Side-chain replacements in a nanobody against a phage XkdN-like protein

The target was a phage XkdN-like protein from Enterococcaceae.

Target sequence: MNIKSFMMEVVGDTKEVKLDRFEEPFVIEAISETENDRLKKVHTTKRRSKAGNTVKDLDTDKYGDALLARCVKTPDLQDAELQGYYKTEGSATDTLKAMLLAGEYANLTKEVLELNGFNESEDELKEEVKD

Starting nanobody sequence: QVQLVESGGGSVQAGGSLRLSCAASGKTSSIRTLGWFRQAPGKEREGVAALIRGMDVTYYADSVKGRFTVSLDNAKNTVYLQMNSLKPEDTALYYCAAAELYIFNLEGLEENAYWGQGTQVTVSA

Here is the predicted structure of the unmutated complex.
Amino acid sequence: MNIKSFMMEVVGDTKEVKLDRFEEPFVIEAISETENDRLKKVHTTKRRSKAGNTVKDLDTDKYGDALLARCVKTPDLQDAELQGYYKTEGSATDTLKAMLLAGEYANLTKEVLELNGFNESEDELKEEVKD
Amino acid sequence: QVQLVESGGGSVQAGGSLRLSCAASGKTSSIRTLGWFRQAPGKEREGVAALIRGMDVTYYADSVKGRFTVSLDNAKNTVYLQMNSLKPEDTALYYCAAAELYIFNLEGLEENAYWGQGTQVTVSA
Repeated sequence: MNIKSFMMEVVGDTKEVKLDRFEEPFVIEAISETENDRLKKVHTTKRRSKAGNTVKDLDTDKYGDALLARCVKTPDLQDAELQGYYKTEGSATDTLKAMLLAGEYANLTKEVLELNGFNESEDELKEEVKD
Repeated sequence: QVQLVESGGGSVQAGGSLRLSCAASGKTSSIRTLGWFRQAPGKEREGVAALIRGMDVTYYADSVKGRFTVSLDNAKNTVYLQMNSLKPEDTALYYCAAAELYIFNLEGLEENAYWGQGTQVTVSA
């Protein structure tokens, strides 16, 4: 076994997503599982059940918003001028939400999740499976 | 063209368990979010549990957390709801829901879902 063959730089793919209201396309990027796991942990609360077990309680709404904002490379959602225009200073997630119509937000979410490889379930559910 | 068919409902005594199944058929490749809702007589329909395909993400109504588990068998195109520690207030018609969008809360799933015909769960004291 050549362990060096498993030593690869983790470089996420990027993709342009054209939203018609904007002259320039959004650019989204894939992230590592380490970064995805960090986002989940930030939005997870731990508590003890009545039986004394530890229960992890993920706030999926906040996690979903954070994942999307983290994967937007262009525009820079941390840009002070952009945040000032939308009156969302200090919040990349609020900035992105203020920029987009609901359908645009849903579309961008779909693209981010597919770029990050979460579309493997589609292939497993297809009625015709490619060999 | 997607069809959702629930099964596994029935009558149990309080404290018992049931496992509901929802078989998806047709053009299922577009489904992104699957879940369960319920409606008791005289009450509004409420969300129970959901999962997002391809991600390790499930979410639940507070009233069922720790008692119910949603899961997916991708090979069978079937979503399950394992219901443990059942209470009389869990009595309801249970509906399978599916959406072609990635949805991270029950309210959003309800607004974007298409539905099965339901399966009855009755929990006696």

All structures and effects described here came from computation, and none was measured at the bench.

Round 1 made two replacements in the starting nanobody, p.Asp56Tyr in CDR2 and p.Tyr102Asp in CDR3. The starting design could not be placed reliably on the target, so neither old residue had known partners. The variant ranked lower. It too lacked a dependable pose, which left no contacts to explain the drop. The starting design remained the template, meaning the best design so far, on which the next round was built.

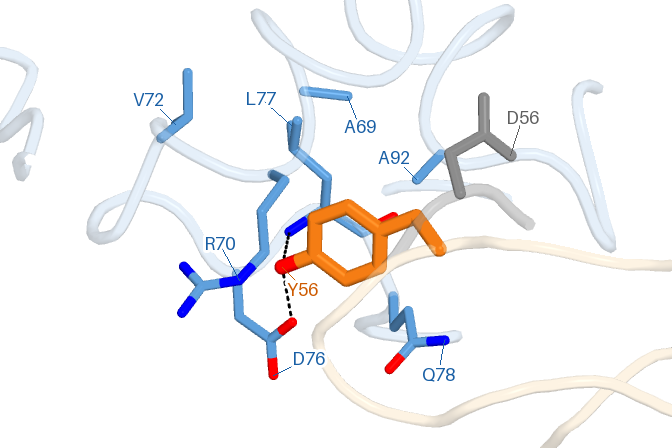
The site of p.Asp56Tyr near target Arg70, Asp76 and Leu77, with the old binder laid onto the new pose, the old side chain in gray, the new one in orange and target residues in blue. In every panel, a dashed line is a polar contact in that particular model; the text counts only contacts that most of the models share.

Round 2 combined p.Gly26Arg in CDR1 with p.Tyr102Asn, again at positions with no assignable contacts. The predicted effect was negative, and the template was kept. No clear binding mode emerged. Both rounds had removed the aromatic ring of binder Tyr102, a hint that it was useful, although each also carried a second replacement.

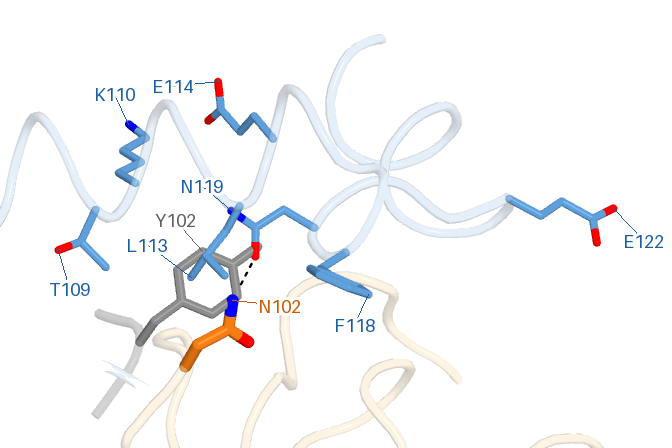
The binder's p.Tyr102Asn, shown with target Lys110, Leu113, Glu114 and Phe118.

In round 3, p.Arg32Tyr removed a positive charge from CDR1, and p.Phe104Tyr added a hydroxyl to a CDR3 ring. What the original residues touched was unknown. This variant was expected to be a weaker binder and was set aside. Its placement was also uncertain, so the structure offered no reason for the result.

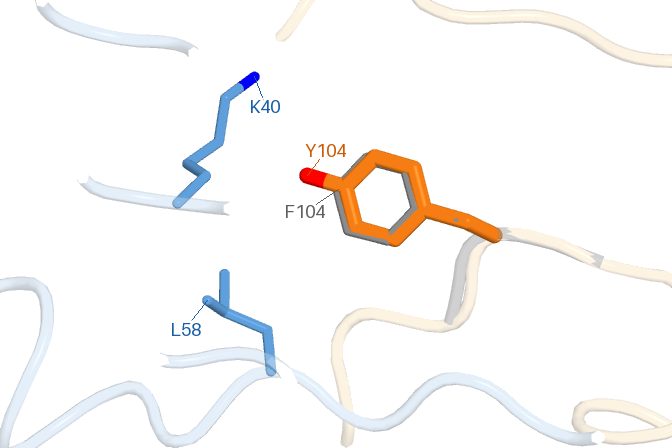
The site of p.Phe104Tyr with target Lys40 and Leu58, the old binder laid onto the new pose.

Round 4 tested p.Ser29Phe alone, exchanging a small polar CDR1 residue with no established partner for a large hydrophobic one. The ranking was essentially unchanged, and the template stayed as it was. The new ring rested against target Glu124. A carboxylate offers a phenyl ring little, which may be why this contact brought no benefit.

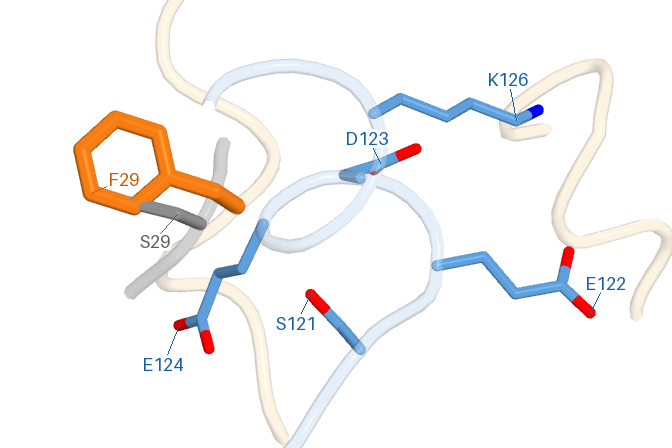
The binder's p.Ser29Phe beside target Glu122, Asp123, Glu124 and Lys126.

Round 5 introduced p.Gly54Phe in CDR2, where the glycine had neither a side chain nor any defined contact. The replacement was predicted to boost binding. The nanobody now took up a credible pose, with its Phe54 lying against target Phe118 and Asn119. The added ring probably supplied an anchor by burying nonpolar surface against this target loop. As the only change, it could be credited with the gain, and the variant became the template.

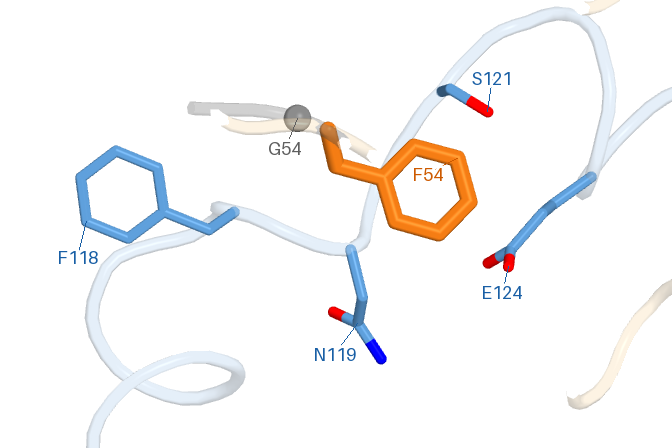
The binder's p.Gly54Phe with target Phe118, Asn119, Ser121 and Glu124.

Round 6 exchanged two CDR2 aromatics through p.Phe54Thr and p.Tyr59Thr. In the template, Phe54 met target Phe118 and Asn119, while Tyr59 leaned on target Thr60. The variant ranked far lower and was dropped. It no longer had a trustworthy pose. Threonine was probably too short to cover the surface that a ring had covered, though the cost could not be divided between the two positions.

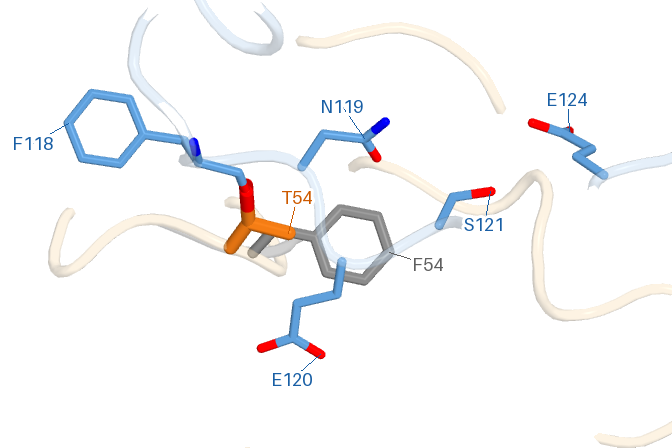
The binder's p.Phe54Thr next to target Phe118, Asn119 and Glu120.

Round 7 paired p.Val57Ile in CDR2 with p.Leu101Gln in CDR3. The valine had touched target Thr60, and the leucine had only grazed target Ala106. Together the replacements were expected to enhance affinity, and both entered the template. Binder Ile57 kept the contact with target Thr60 and also reached Tyr63, whereas binder Gln101 had no consistent partner. Isoleucine's extra carbon may have filled a small gap, and glutamine may have suited a mostly exposed position, but neither was tested alone.

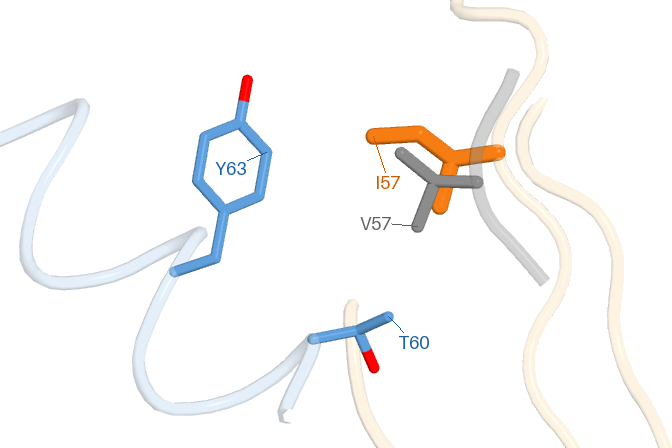
The binder's p.Val57Ile alongside target Thr60 and Tyr63.

Round 8 brought in two acidic residues, p.Tyr59Asp and p.Phe104Glu. Binder Tyr59 had rested on target Thr60. Binder Phe104 had nestled among target Thr60, Tyr63, Gly64 and Leu113, with its backbone hydrogen-bonded to Thr60 and to the backbone of Asp61. The pair was predicted to diminish binding sharply and was not kept. The variant could not be positioned with confidence. Burying a carboxylate is costly, so the largely uncharged patch around Phe104 was probably a poor home for glutamate, and losing Tyr59 may have added to the damage.

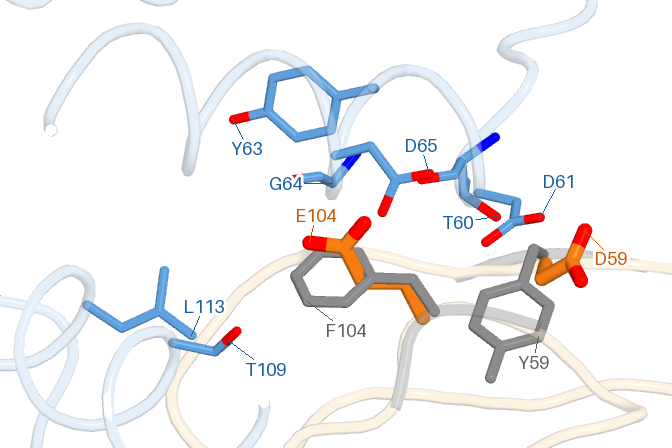
The variant with p.Phe104Glu and p.Tyr59Asp laid onto the earlier design's pose, with target Thr60, Asp61, Tyr63, Gly64 and Leu113.

In round 9, the replacements were p.Met55Leu in CDR2 and p.Asn105Arg in CDR3. The methionine had lain against target Leu113 and Phe118, and the asparagine had touched and hydrogen-bonded to target Asp61. The predicted effect was strongly negative, so the template stood. No reliable pose remained. Branched leucine may have fitted less well than flexible methionine, or arginine may have been too long to replace a short amide, despite the attractive charge on Asp61.

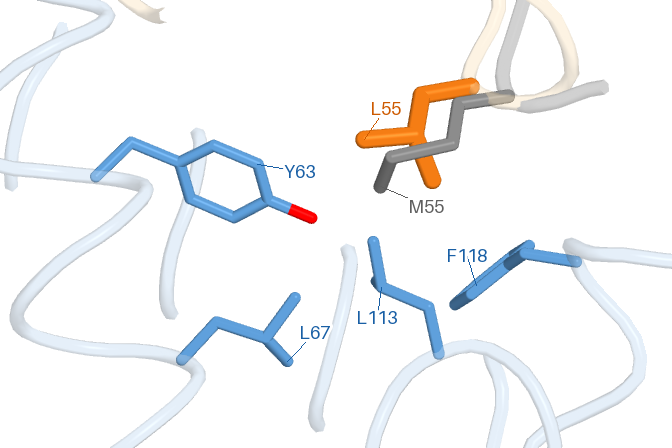
The binder's p.Met55Leu among target Tyr63, Leu67, Leu113 and Phe118.

Round 10 applied p.Phe54His and p.Tyr59Thr. In the current template, Phe54 contacted target Phe118, Asn119 and Glu120, and Tyr59 still touched target Thr60. The result was expected to be a much weaker binder and was discarded. Its position on the target became uncertain. Histidine retained a ring, but a smaller, more polar one that may have packed less well. Because round 6 also contained p.Tyr59Thr, that shared replacement could equally have driven both losses.

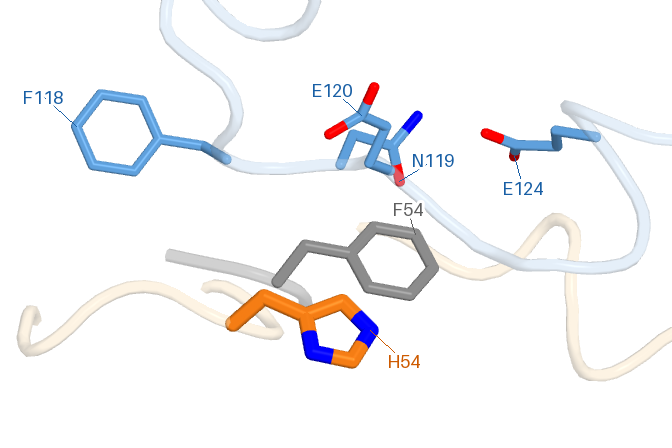
The binder's p.Phe54His with target Phe118, Asn119, Glu120 and Glu124.

Round 11 joined p.Ser29Arg in CDR1 to p.Ile103Phe in CDR3. The serine had by now come to touch target Glu128, while the isoleucine made no lasting contact. This variant ranked far higher, and both replacements were carried into the template. Binder Arg29 formed a salt bridge with target Glu120, but binder Phe103 found no regular partner. A positive charge plausibly suited the target's acidic C-terminal stretch better than the phenylalanine tried on an earlier template. An indirect contribution from Phe103, perhaps through the shape of CDR3, could not be excluded.

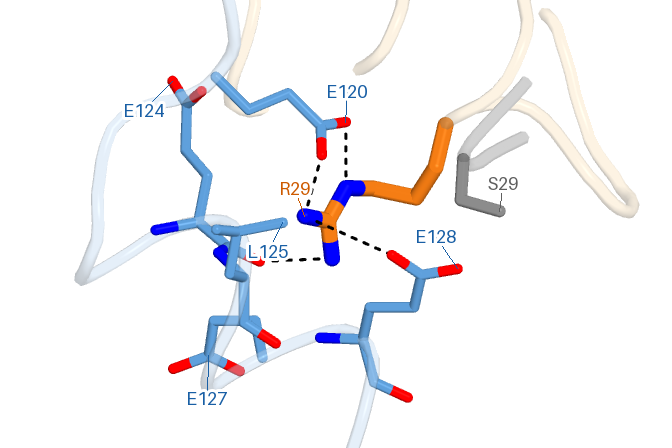
The binder's p.Ser29Arg near target Glu120, Glu124, Glu127 and Glu128.

Round 12 made the single replacement p.Ile57Leu, at a residue that sat against target Thr60 and Tyr63. The predicted effect was neutral, and the template retained isoleucine. Leucine reached the same two target residues, suggesting that the branching of this aliphatic side chain mattered little.

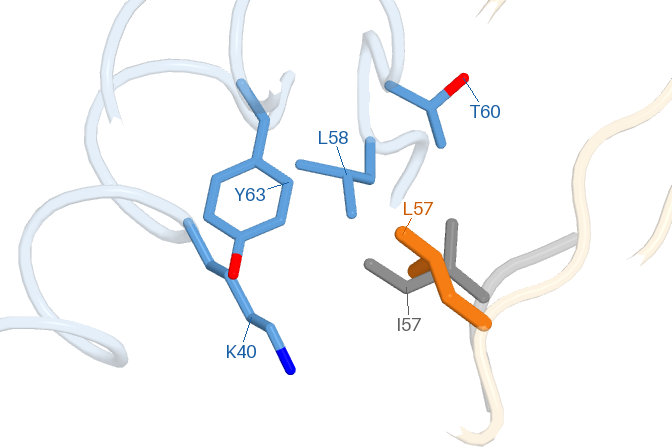
The binder's p.Ile57Leu with target Lys40, Leu58, Thr60 and Tyr63.

Round 13 consisted of p.Arg32His in CDR1 and p.Glu100Asp in CDR3. The arginine had formed a salt bridge with target Glu114, and the glutamate had no persistent contact with the target. The changes were expected to reduce affinity and were not adopted. Neither new residue engaged the target steadily, and binder Gln101 lost a contact with target Ala106 that it had acquired in the template. The missing salt bridge was the likeliest cause, since histidine is shorter than arginine and mostly uncharged, although Asp100 may also have disturbed CDR3.

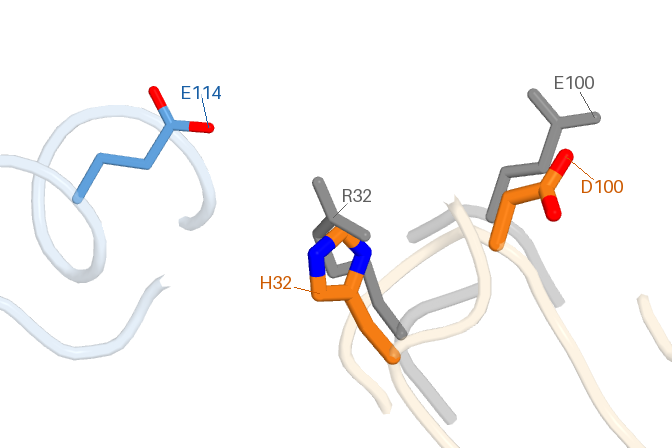
The binder's p.Arg32His and p.Glu100Asp, shown with target Glu114.

Round 14 combined p.Ile57Val with p.Tyr59Arg. Both old residues had touched target Thr60, and the isoleucine had also reached target Tyr63. The variant ranked much lower, leaving the template in place. Both new side chains still met Thr60, but position 57 no longer reached Tyr63. Elsewhere, binder Arg32 lost its salt bridge to target Glu114, binder Gln101 left target Ala106, and binder Phe104 lost its backbone hydrogen bond with target Asp61. Such scattered losses suggested that altered packing in CDR2 had shifted the whole nanobody.

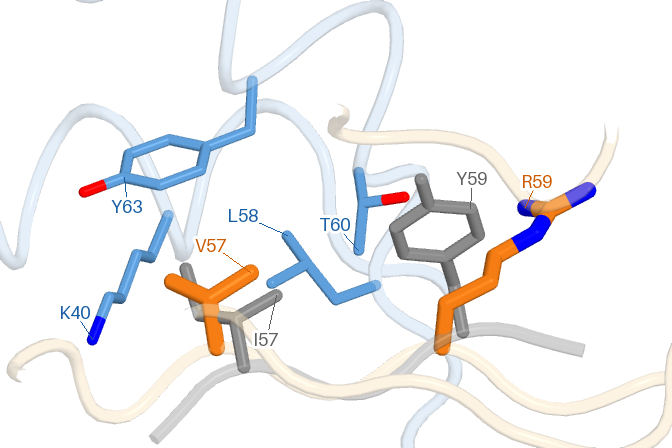
The binder's p.Ile57Val and p.Tyr59Arg beside target Lys40, Leu58, Thr60 and Tyr63.

Round 15 changed two CDR3 aromatics with p.Tyr102Gln and p.Phe104Gly. Binder Tyr102 had lain along target Lys110 and Leu113 and hydrogen-bonded to the backbone of Phe118. Binder Phe104 had occupied the patch formed by target Thr60, Tyr63, Gly64 and Leu113. These replacements were predicted to diminish binding severely and were rejected. The variant had no convincing pose, probably because removing both rings stripped away much of the central packing. Glycine may also have loosened the loop.

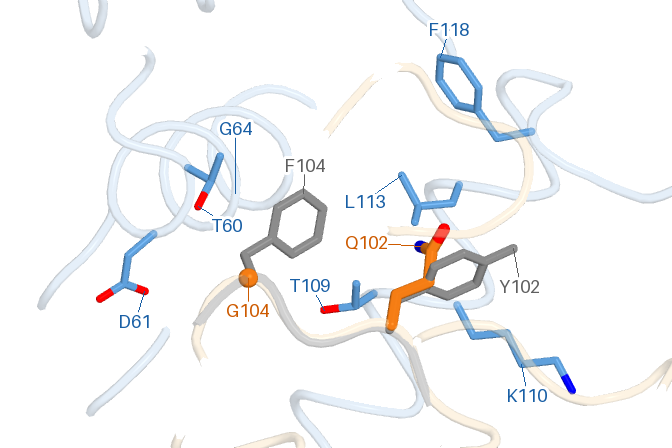
The variant with p.Phe104Gly and p.Tyr102Gln laid onto the earlier design's pose, with target Thr60, Asp61, Lys110, Leu113 and Phe118.

The best design overall was the template from round 11, carrying p.Ser29Arg, p.Gly54Phe, p.Val57Ile, p.Leu101Gln and p.Ile103Phe. It ranked far higher than the starting nanobody, and its interface was predicted with moderate confidence.

Final nanobody sequence: QVQLVESGGGSVQAGGSLRLSCAASGKTRSIRTLGWFRQAPGKEREGVAALIRFMDITYYADSVKGRFTVSLDNAKNTVYLQMNSLKPEDTALYYCAAAEQYFFNLEGLEENAYWGQGTQVTVSA

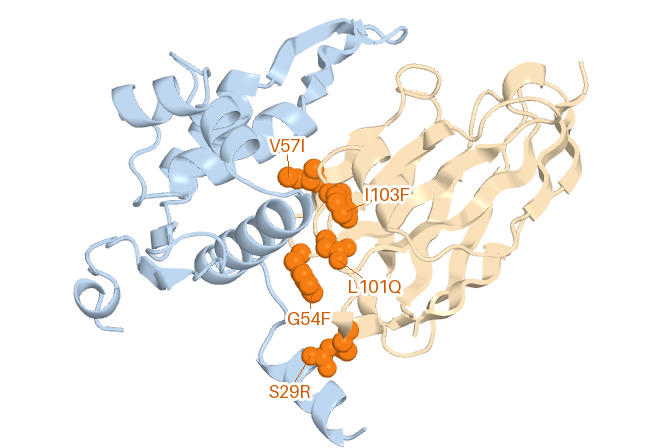
The whole final complex, with the target in pale blue, the binder in pale orange and the side chains that differ from the start as orange spheres.

Taken together, the predictions favored a binder with an aromatic and aliphatic core, flanked by positive charges in CDR1. In CDR2, this meant Phe54 on the target loop from Phe118 to Glu120, the only gain traced to a single replacement. It also meant Met55 against target Leu113 and Phe118, isoleucine or leucine at position 57 against target Thr60 and Tyr63, and Tyr59 on Thr60. In CDR3, the favored design kept the rings of Tyr102 and Phe104 against the target helices, both touching Leu113, and the short amide of Asn105 bonded to target Asp61. Binder Arg29 and Arg32 supplied long, positive side chains for target Glu120 and Glu114, respectively.

The predictions disfavored trading the aromatics at binder positions 54, 59, 102 and 104 for small, polar or charged residues, giving up Arg32, or placing leucine at 55 together with arginine at 105. Each of those warnings came from paired replacements, so they applied more firmly to the combinations than to any one position.